# Designing a nanobody against [Ribosomal protein bS18]-alanine N-acetyltransferase

Target, from Cyanophyceae: MILRRLTVEDLAAVLALDHLALKGWWSPGQYQEELQKSHTLFVGGEQGATLVSMGAAWLILDETHIVLLAVHPQYRGKGWGRLTLNYLLQTAPPTMRHTTLEVRSQNAIALNLYQSLGFQILGRRPHYYQKPEDDALILWRHQEPTLGGD

Starting nanobody, numbered sequentially like the target: DVQLVESGGGLVQPGGSLRLSCAYSGSIDGIIIMDWYRQAPGKERELVAGISRGIVTYADSTNYADSVKGRFTISRDSAKNTVYLQMNSLKPEDTAVYYCNALRLRAGRLNDYWGQGTQVTVSS

A model of the two together, with the target as the first chain:
Amino acid sequence: MILRRLTVEDLAAVLALDHLALKGWWSPGQYQEELQKSHTLFVGGEQGATLVSMGAAWLILDETHIVLLAVHPQYRGKGWGRLTLNYLLQTAPPTMRHTTLEVRSQNAIALNLYQSLGFQILGRRPHYYQKPEDDALILWRHQEPTLGGD
Amino acid sequence: DVQLVESGGGLVQPGGSLRLSCAYSGSIDGIIIMDWYRQAPGKERELVAGISRGIVTYADSTNYADSVKGRFTISRDSAKNTVYLQMNSLKPEDTAVYYCNALRLRAGRLNDYWGQGTQVTVSS
């Protein structure tokens, strides 16, 4: 089990996972661009030769904006989502003071995970998502840098 | 600051098609949601379609009002900083001013930005 940064050399594996987990969230060209951008943090988890999870964030000043987090359907419920999210947060530059993401309010498993990591609800768009109808929750996490074990 | 410019509105016959464009510029890094709204004369502004930037646990990043499902399609071209609304099988009740909206999150604040709107008229 390996967690690592992804590069453009991983494009084929990323597209395969996108198809399975996200049904084509970004075009192939968008994934290629994001895998090359300096302001995009792109990470993934591997089991054997298989990419089983991925996460991507846009780095904006002191904010980490998580825009993608996916787990291969056959590997769900095995902690890959939490491991990938933690690796993304750990890999972000130490100058990052905030993290944000958007989630369906009815996704209780994901919401419980995020709240356990210190995310709080910043805002809500009522009735935003369809199939099924659901609110979008905007989550915000603050982290102050500290020296040593203070 | 986000600047939003709608275009592509006009007069069209029932059953016709139009494609609206919303070009966005300025401080766009923190945009998390882009929506199309519409407002008919004497009515409240209503959500028509939306597209989110992030996808963490679901297959569908777009949404549509029930009245437009199957007829309208929202899409985004990030290379051109443009969101589109393809409107097919137009009906007189689709007549409205159509507004582009962006929700931006930066520095712990959520802000809505609006375009000036583009008129769509469906009439024989």

Every structure and binding outcome here is a computed prediction, and none has been measured.

## CDR2 and its partners in CDR1 and CDR3

Binder S52, in CDR2, rests against target Y128. What does S52->T do?

Prediction: The modelled interface improves, and this variant becomes the reference. T52 keeps the same partner. Threonine retains the hydroxyl and adds a methyl group, which may fit the aromatic ring more closely or steady the loop.

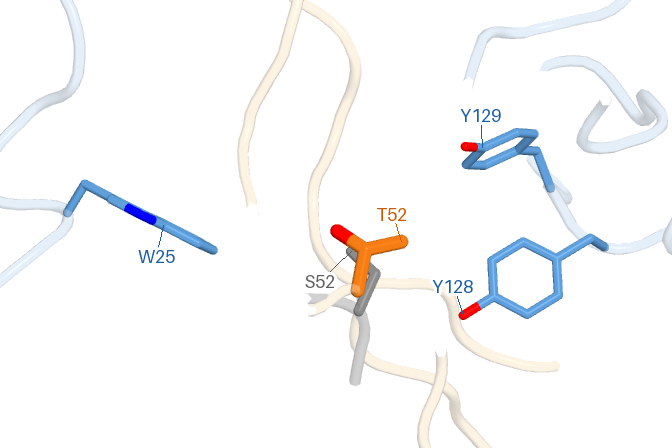
S52->T beside target W25, Y128 and Y129, with the old side chain gray, the new one orange and target residues blue. In every panel, a dashed line is a polar contact in that particular model; the discussion ignores those that don't recur across predictions.

In CDR2, G50 only grazes target Y128, while V56 packs against target L69. How do G50->R and V56->S fare together?

Prediction: Binding is expected to be far weaker, so the reference stays. The variant has no reliably modelled pose. Arginine may not fit where glycine sat, and serine gives up a hydrophobic contact, but their effects cannot be separated.

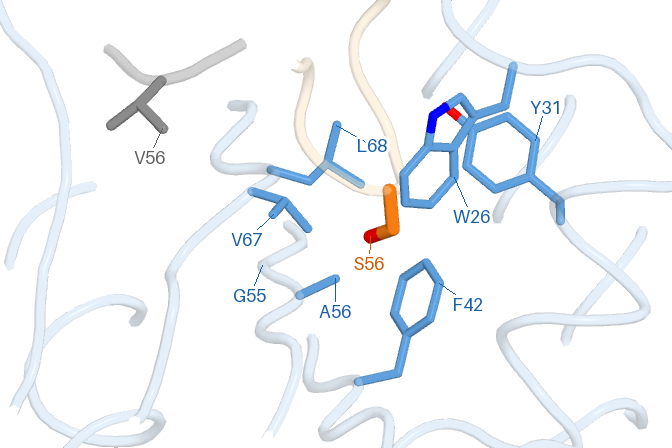
V56->S laid onto the earlier design's pose, with target residues including W26, V67 and L68.

Binder D29, in CDR1, touches target I60, and V56 touches target L69. What follows from lengthening both, with D29->E and V56->I?

Prediction: The variant is about level by the score and is not kept. E29 still meets I60, and I56 adds target I66 to its L69 contact. Both substitutions preserve the original chemistry, which may be why little changes.

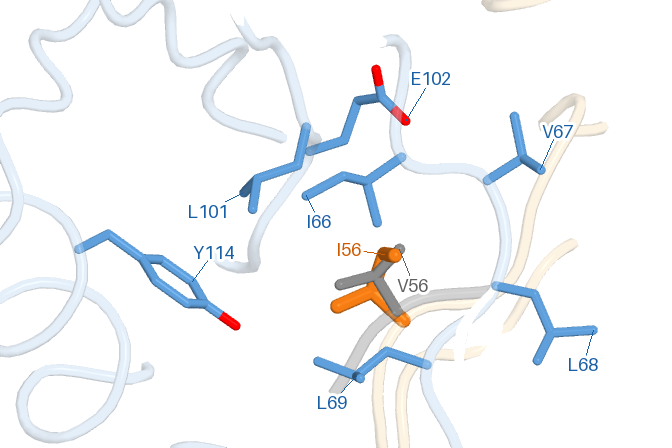
V56->I among target residues including I66, L69 and Y114.

I33 in CDR1 lies against target R125 and Y128, and L105 in CDR3 against target T100, L122 and W140. What about I33->V with L105->M?

Prediction: This variant is predicted to bind worse and is set aside. M105 keeps its partners, but the shorter V33 no longer reaches R125, and binder L110 loses target L122. Looser packing is a plausible cause, though either substitution could be responsible.

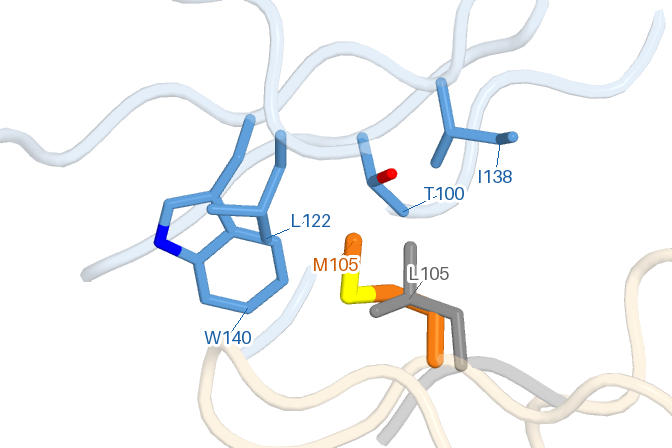
L105->M with target T100, L122, I138 and W140.

Binder V56 has target L69 as its partner. What is the effect of V56->L alone?

Prediction: Predicted binding is essentially unchanged, and valine stays. L56 reaches target I66, V67 and L101 as well as L69. The wider contact brings no evident benefit, suggesting that valine already supplies enough hydrophobic surface.

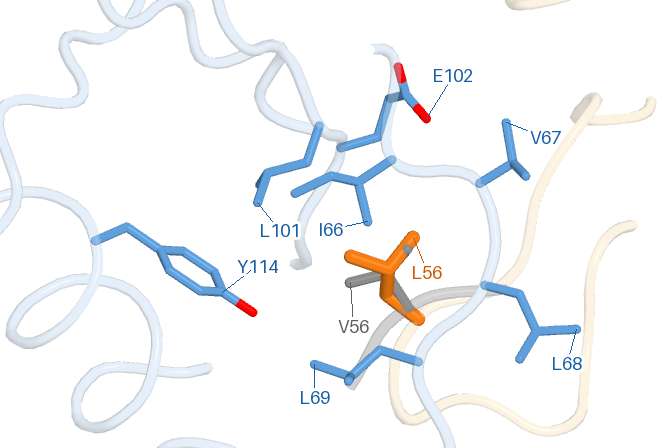
V56->L among target residues including I66, V67, L69 and L101.

Binder I33 contacts target R125 and Y128. In CDR2, I55 packs against target L22 and W25, while its backbone hydrogen-bonds to the backbone of target V67 and L69. How does I33->L with I55->A compare?

Prediction: The pair is superior by the score, and both substitutions enter the reference. L33 and A55 keep their predecessors' contacts, and binder D35 now touches target Y128. Leucine's different branching may help the loops settle, and alanine is enough to preserve the backbone pairing, but neither can be credited alone.

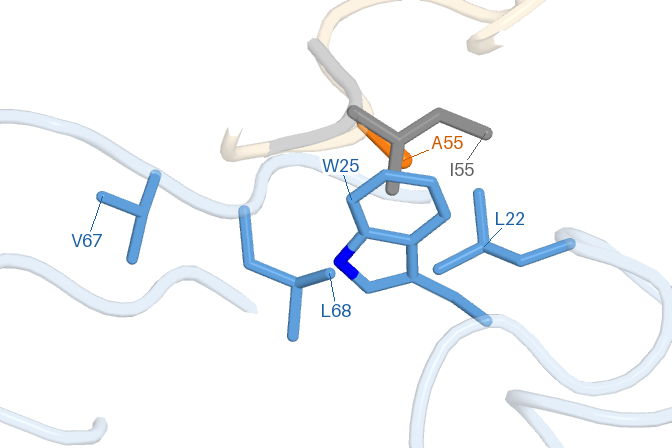
I55->A with target L22, W25, V67 and L68.

## Around target E102, R125 and the neighbouring strands

Binder L33 sits against target R125 and Y128. R53, in CDR2, packs against target H65 and V67, hydrogen-bonds to H65 and forms a salt bridge with target E102. What happens with L33->D and R53->E?

Prediction: The modelled interface deteriorates sharply, and the reference is retained. No dependable pose emerges. Reversing the charge at 53 probably turns attraction to E102 into repulsion, while aspartate at 33 adds more negative charge and removes a hydrophobic side chain.

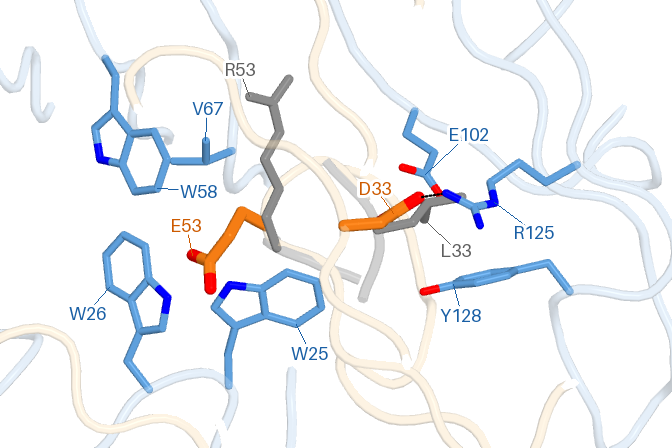
R53->E and L33->D with target residues including W58, E102, R125 and Y128.

L110, in the binder's CDR3, makes only light contact with target L122, G123 and I138. What does L110->N do?

Prediction: Predicted binding is much weaker, so leucine remains. The variant cannot be placed on the target with confidence. Such light contacts hardly explain the loss; leucine may support the shape of CDR3, or a polar amide may sit poorly by this nonpolar patch.

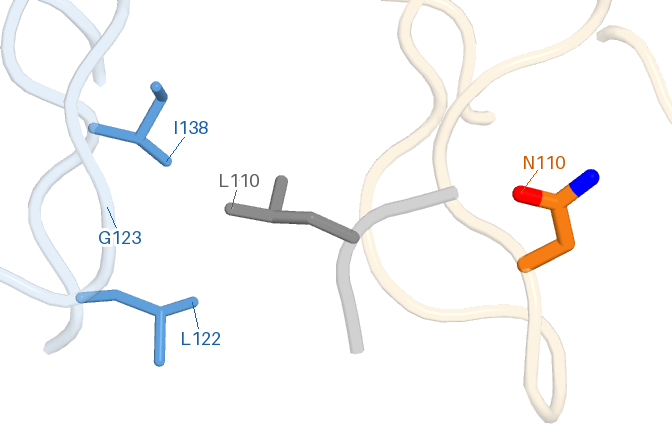
L110->N laid onto the earlier design's pose, near target L122, G123 and I138.

Binder A55 touches target L22 and W25 and pairs with the backbone of target V67 and L69. How is the aromatic substitution A55->F received?

Prediction: The modelled interface holds steady, and alanine is kept. F55 has the same partners and backbone hydrogen bonds. Isoleucine, alanine and phenylalanine all preserve those bonds, so the main chain probably matters more here than side-chain size.

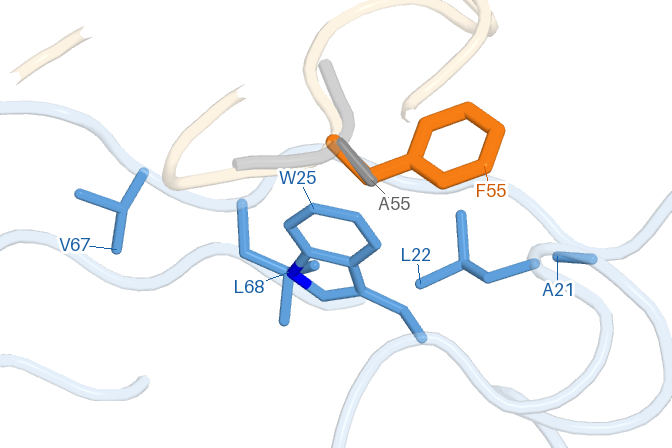
A55->F with target A21, L22, W25, V67 and L68.

Binder L33 contacts target R125 and Y128, and G54 in CDR2 just brushes target W25 and V67. What comes of L33->D with G54->V?

Prediction: The variant is far inferior by the score and is dropped. D33 keeps Y128 and forms a salt bridge with R125, but lies near the like charge of target E102. V54 packs against V67 and E102.

Nearby, binder T52 gains a hydrogen bond to E102, R53 reaches target W58, and L110 packs against target I138. However, R53 loses its salt bridge with E102, binder I32 loses E102, and D35 loses Y128. Repulsion at 33 would fit both variants carrying aspartate there, although each includes another substitution.

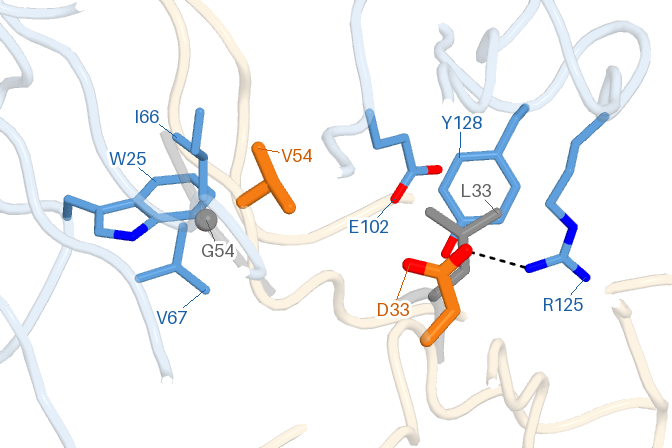
L33->D and G54->V with target residues including V67, E102, R125 and Y128.

## CDR2 along target L69

Binder V56 still packs against target L69. What does V56->I do on its own in this reference?

Prediction: The variant is predicted to bind about as well, and valine stays. I56 contacts only L69. As with leucine, extra hydrophobic bulk appears to be tolerated without helping.

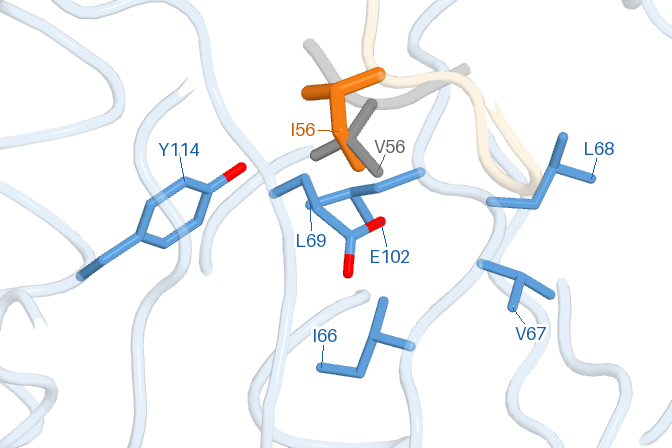
V56->I near target residues including I66, L69 and Y114.

Binder T57 makes a backbone-to-backbone hydrogen bond with target L69 and another hydrogen bond with target Y114. How does T57->S fare?

Prediction: Predicted binding is stronger, making this the reference. S57 keeps the bond to Y114 and touches target V103, while the L69 bond and the contact between binder D35 and target Y128 disappear. These contacts do not clearly explain the gain, though shedding a methyl group may ease the fit.

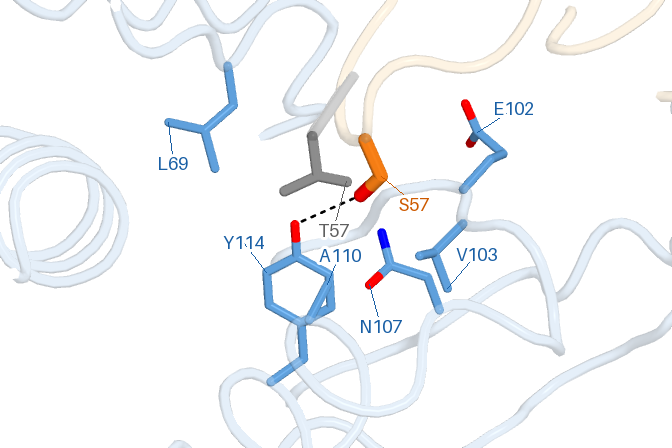
T57->S with target residues including L69, V103 and Y114.

## CDR1, CDR3 and the tip of CDR2

I32, in the binder's CDR1, packs against target E102 and I138. What is the result of I32->G?

Prediction: The variant is predicted to bind far worse, and isoleucine is retained. Its position on the target becomes uncertain. Glycine removes the whole side chain and frees the backbone, likely costing both packing and loop shape.

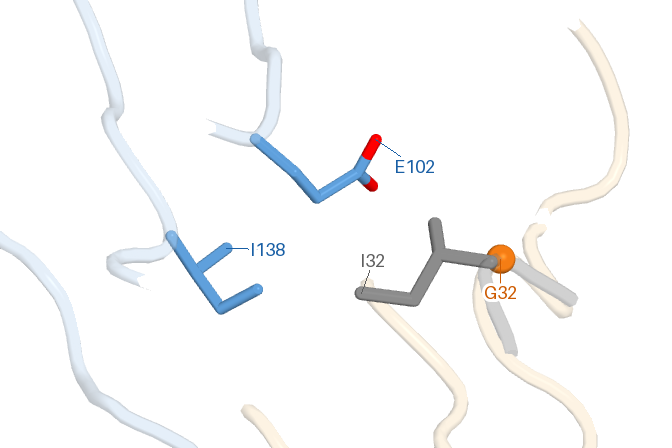
I32->G with target E102 and I138.

Binder N101, at the base of CDR3, hydrogen-bonds to target R125. What changes with N101->S?

Prediction: The modelled interface deteriorates, so asparagine stays. S101 has no consistent target contact, and a new backbone hydrogen bond from binder S57 to target N107 does not compensate. Serine is probably too short to reach the arginine.

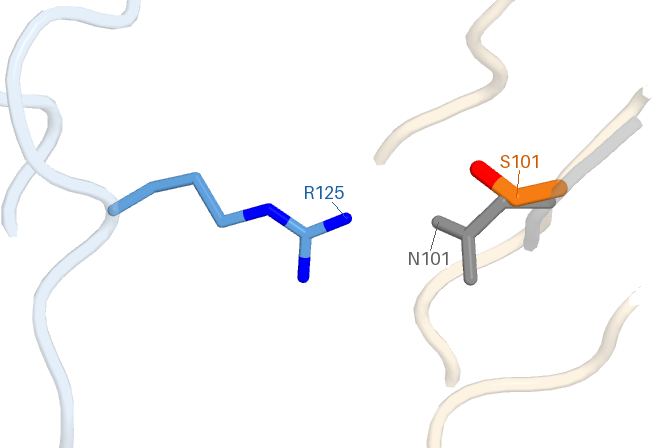
N101->S with target R125.

Binder G54 lightly touches target W25 and V67, and the backbone of A107 in CDR3 hydrogen-bonds to target E63. What do G54->L and A107->S do together?

Prediction: Binding is expected to be stronger, and both substitutions join the reference. L54 packs against target I66, V67, L68 and E102, while S107 keeps the backbone bond. Binder D35 and L47 gain contact with target Y128 as T52 loses it. Binder I51 trades its backbone bond to Y128 for packing against target W25, and L33 leaves target R125.

Leucine plausibly fills space that glycine left empty, but it is not tested alone. The earlier valine at 54 came with D33, so it does not show that this position must stay small.

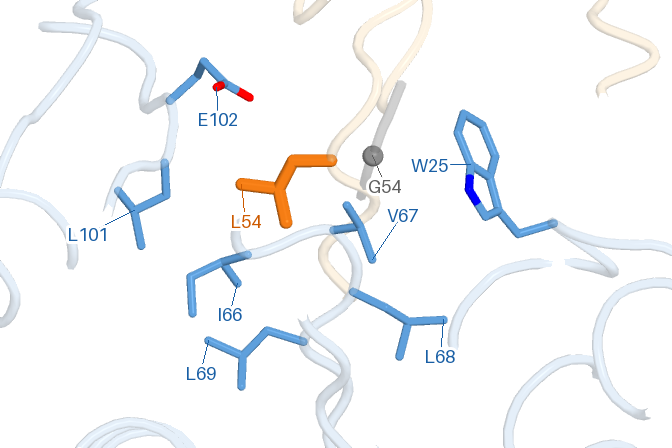
G54->L among target residues including I66, V67, L68 and E102.

## The whole interface

The best design carries I33->L, S52->T, G54->L, I55->A, T57->S and A107->S. It has a confidently modelled interface and is predicted to bind far better than the starting nanobody.

Its sequence: DVQLVESGGGLVQPGGSLRLSCAYSGSIDGIILMDWYRQAPGKERELVAGITRLAVSYADSTNYADSVKGRFTISRDSAKNTVYLQMNSLKPEDTAVYYCNALRLRSGRLNDYWGQGTQVTVSS

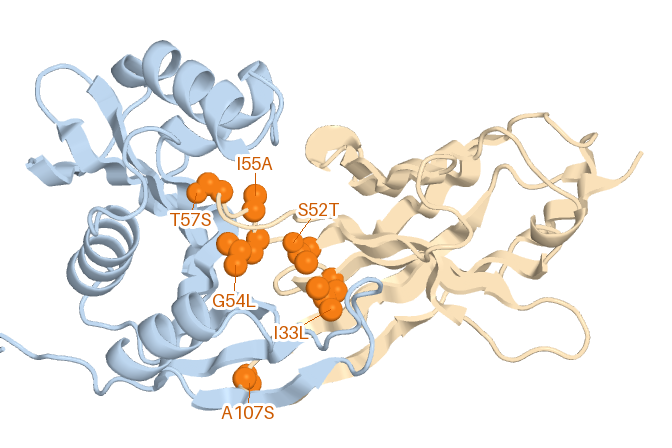
The final complex, with the target pale blue, the binder pale orange and side chains that differ from the start as orange spheres.

The predictions favor a CDR2 that pairs its backbone with target V67 and L69. Alanine suffices at binder position 55, and enlarging V56 adds nothing evident. Threonine is preferred to serine at 52, and serine to threonine at 57. The best model has leucine at 54 against the target's hydrophobic strand, R53 against target W58, H65 and V67, and Y58 hydrogen-bonded to target Y114.

They also favor hydrophobic side chains at binder 32 and 110 beside target I138, at 33 beside target Y128, and at 105 beside target L122 and W140. Polar partners surround target R125: binder N101 provides a hydrogen bond, and D35 and D112 form salt bridges. Binder R106 and the backbone of S107 engage target E63.

The clearest things to avoid, by these predictions, are glycine at binder 32, asparagine at 110 and serine at 101. Acidic residues at 33 or 53 near target E102, arginine at 50 and serine at 56 also look risky, though each appears only in paired substitutions.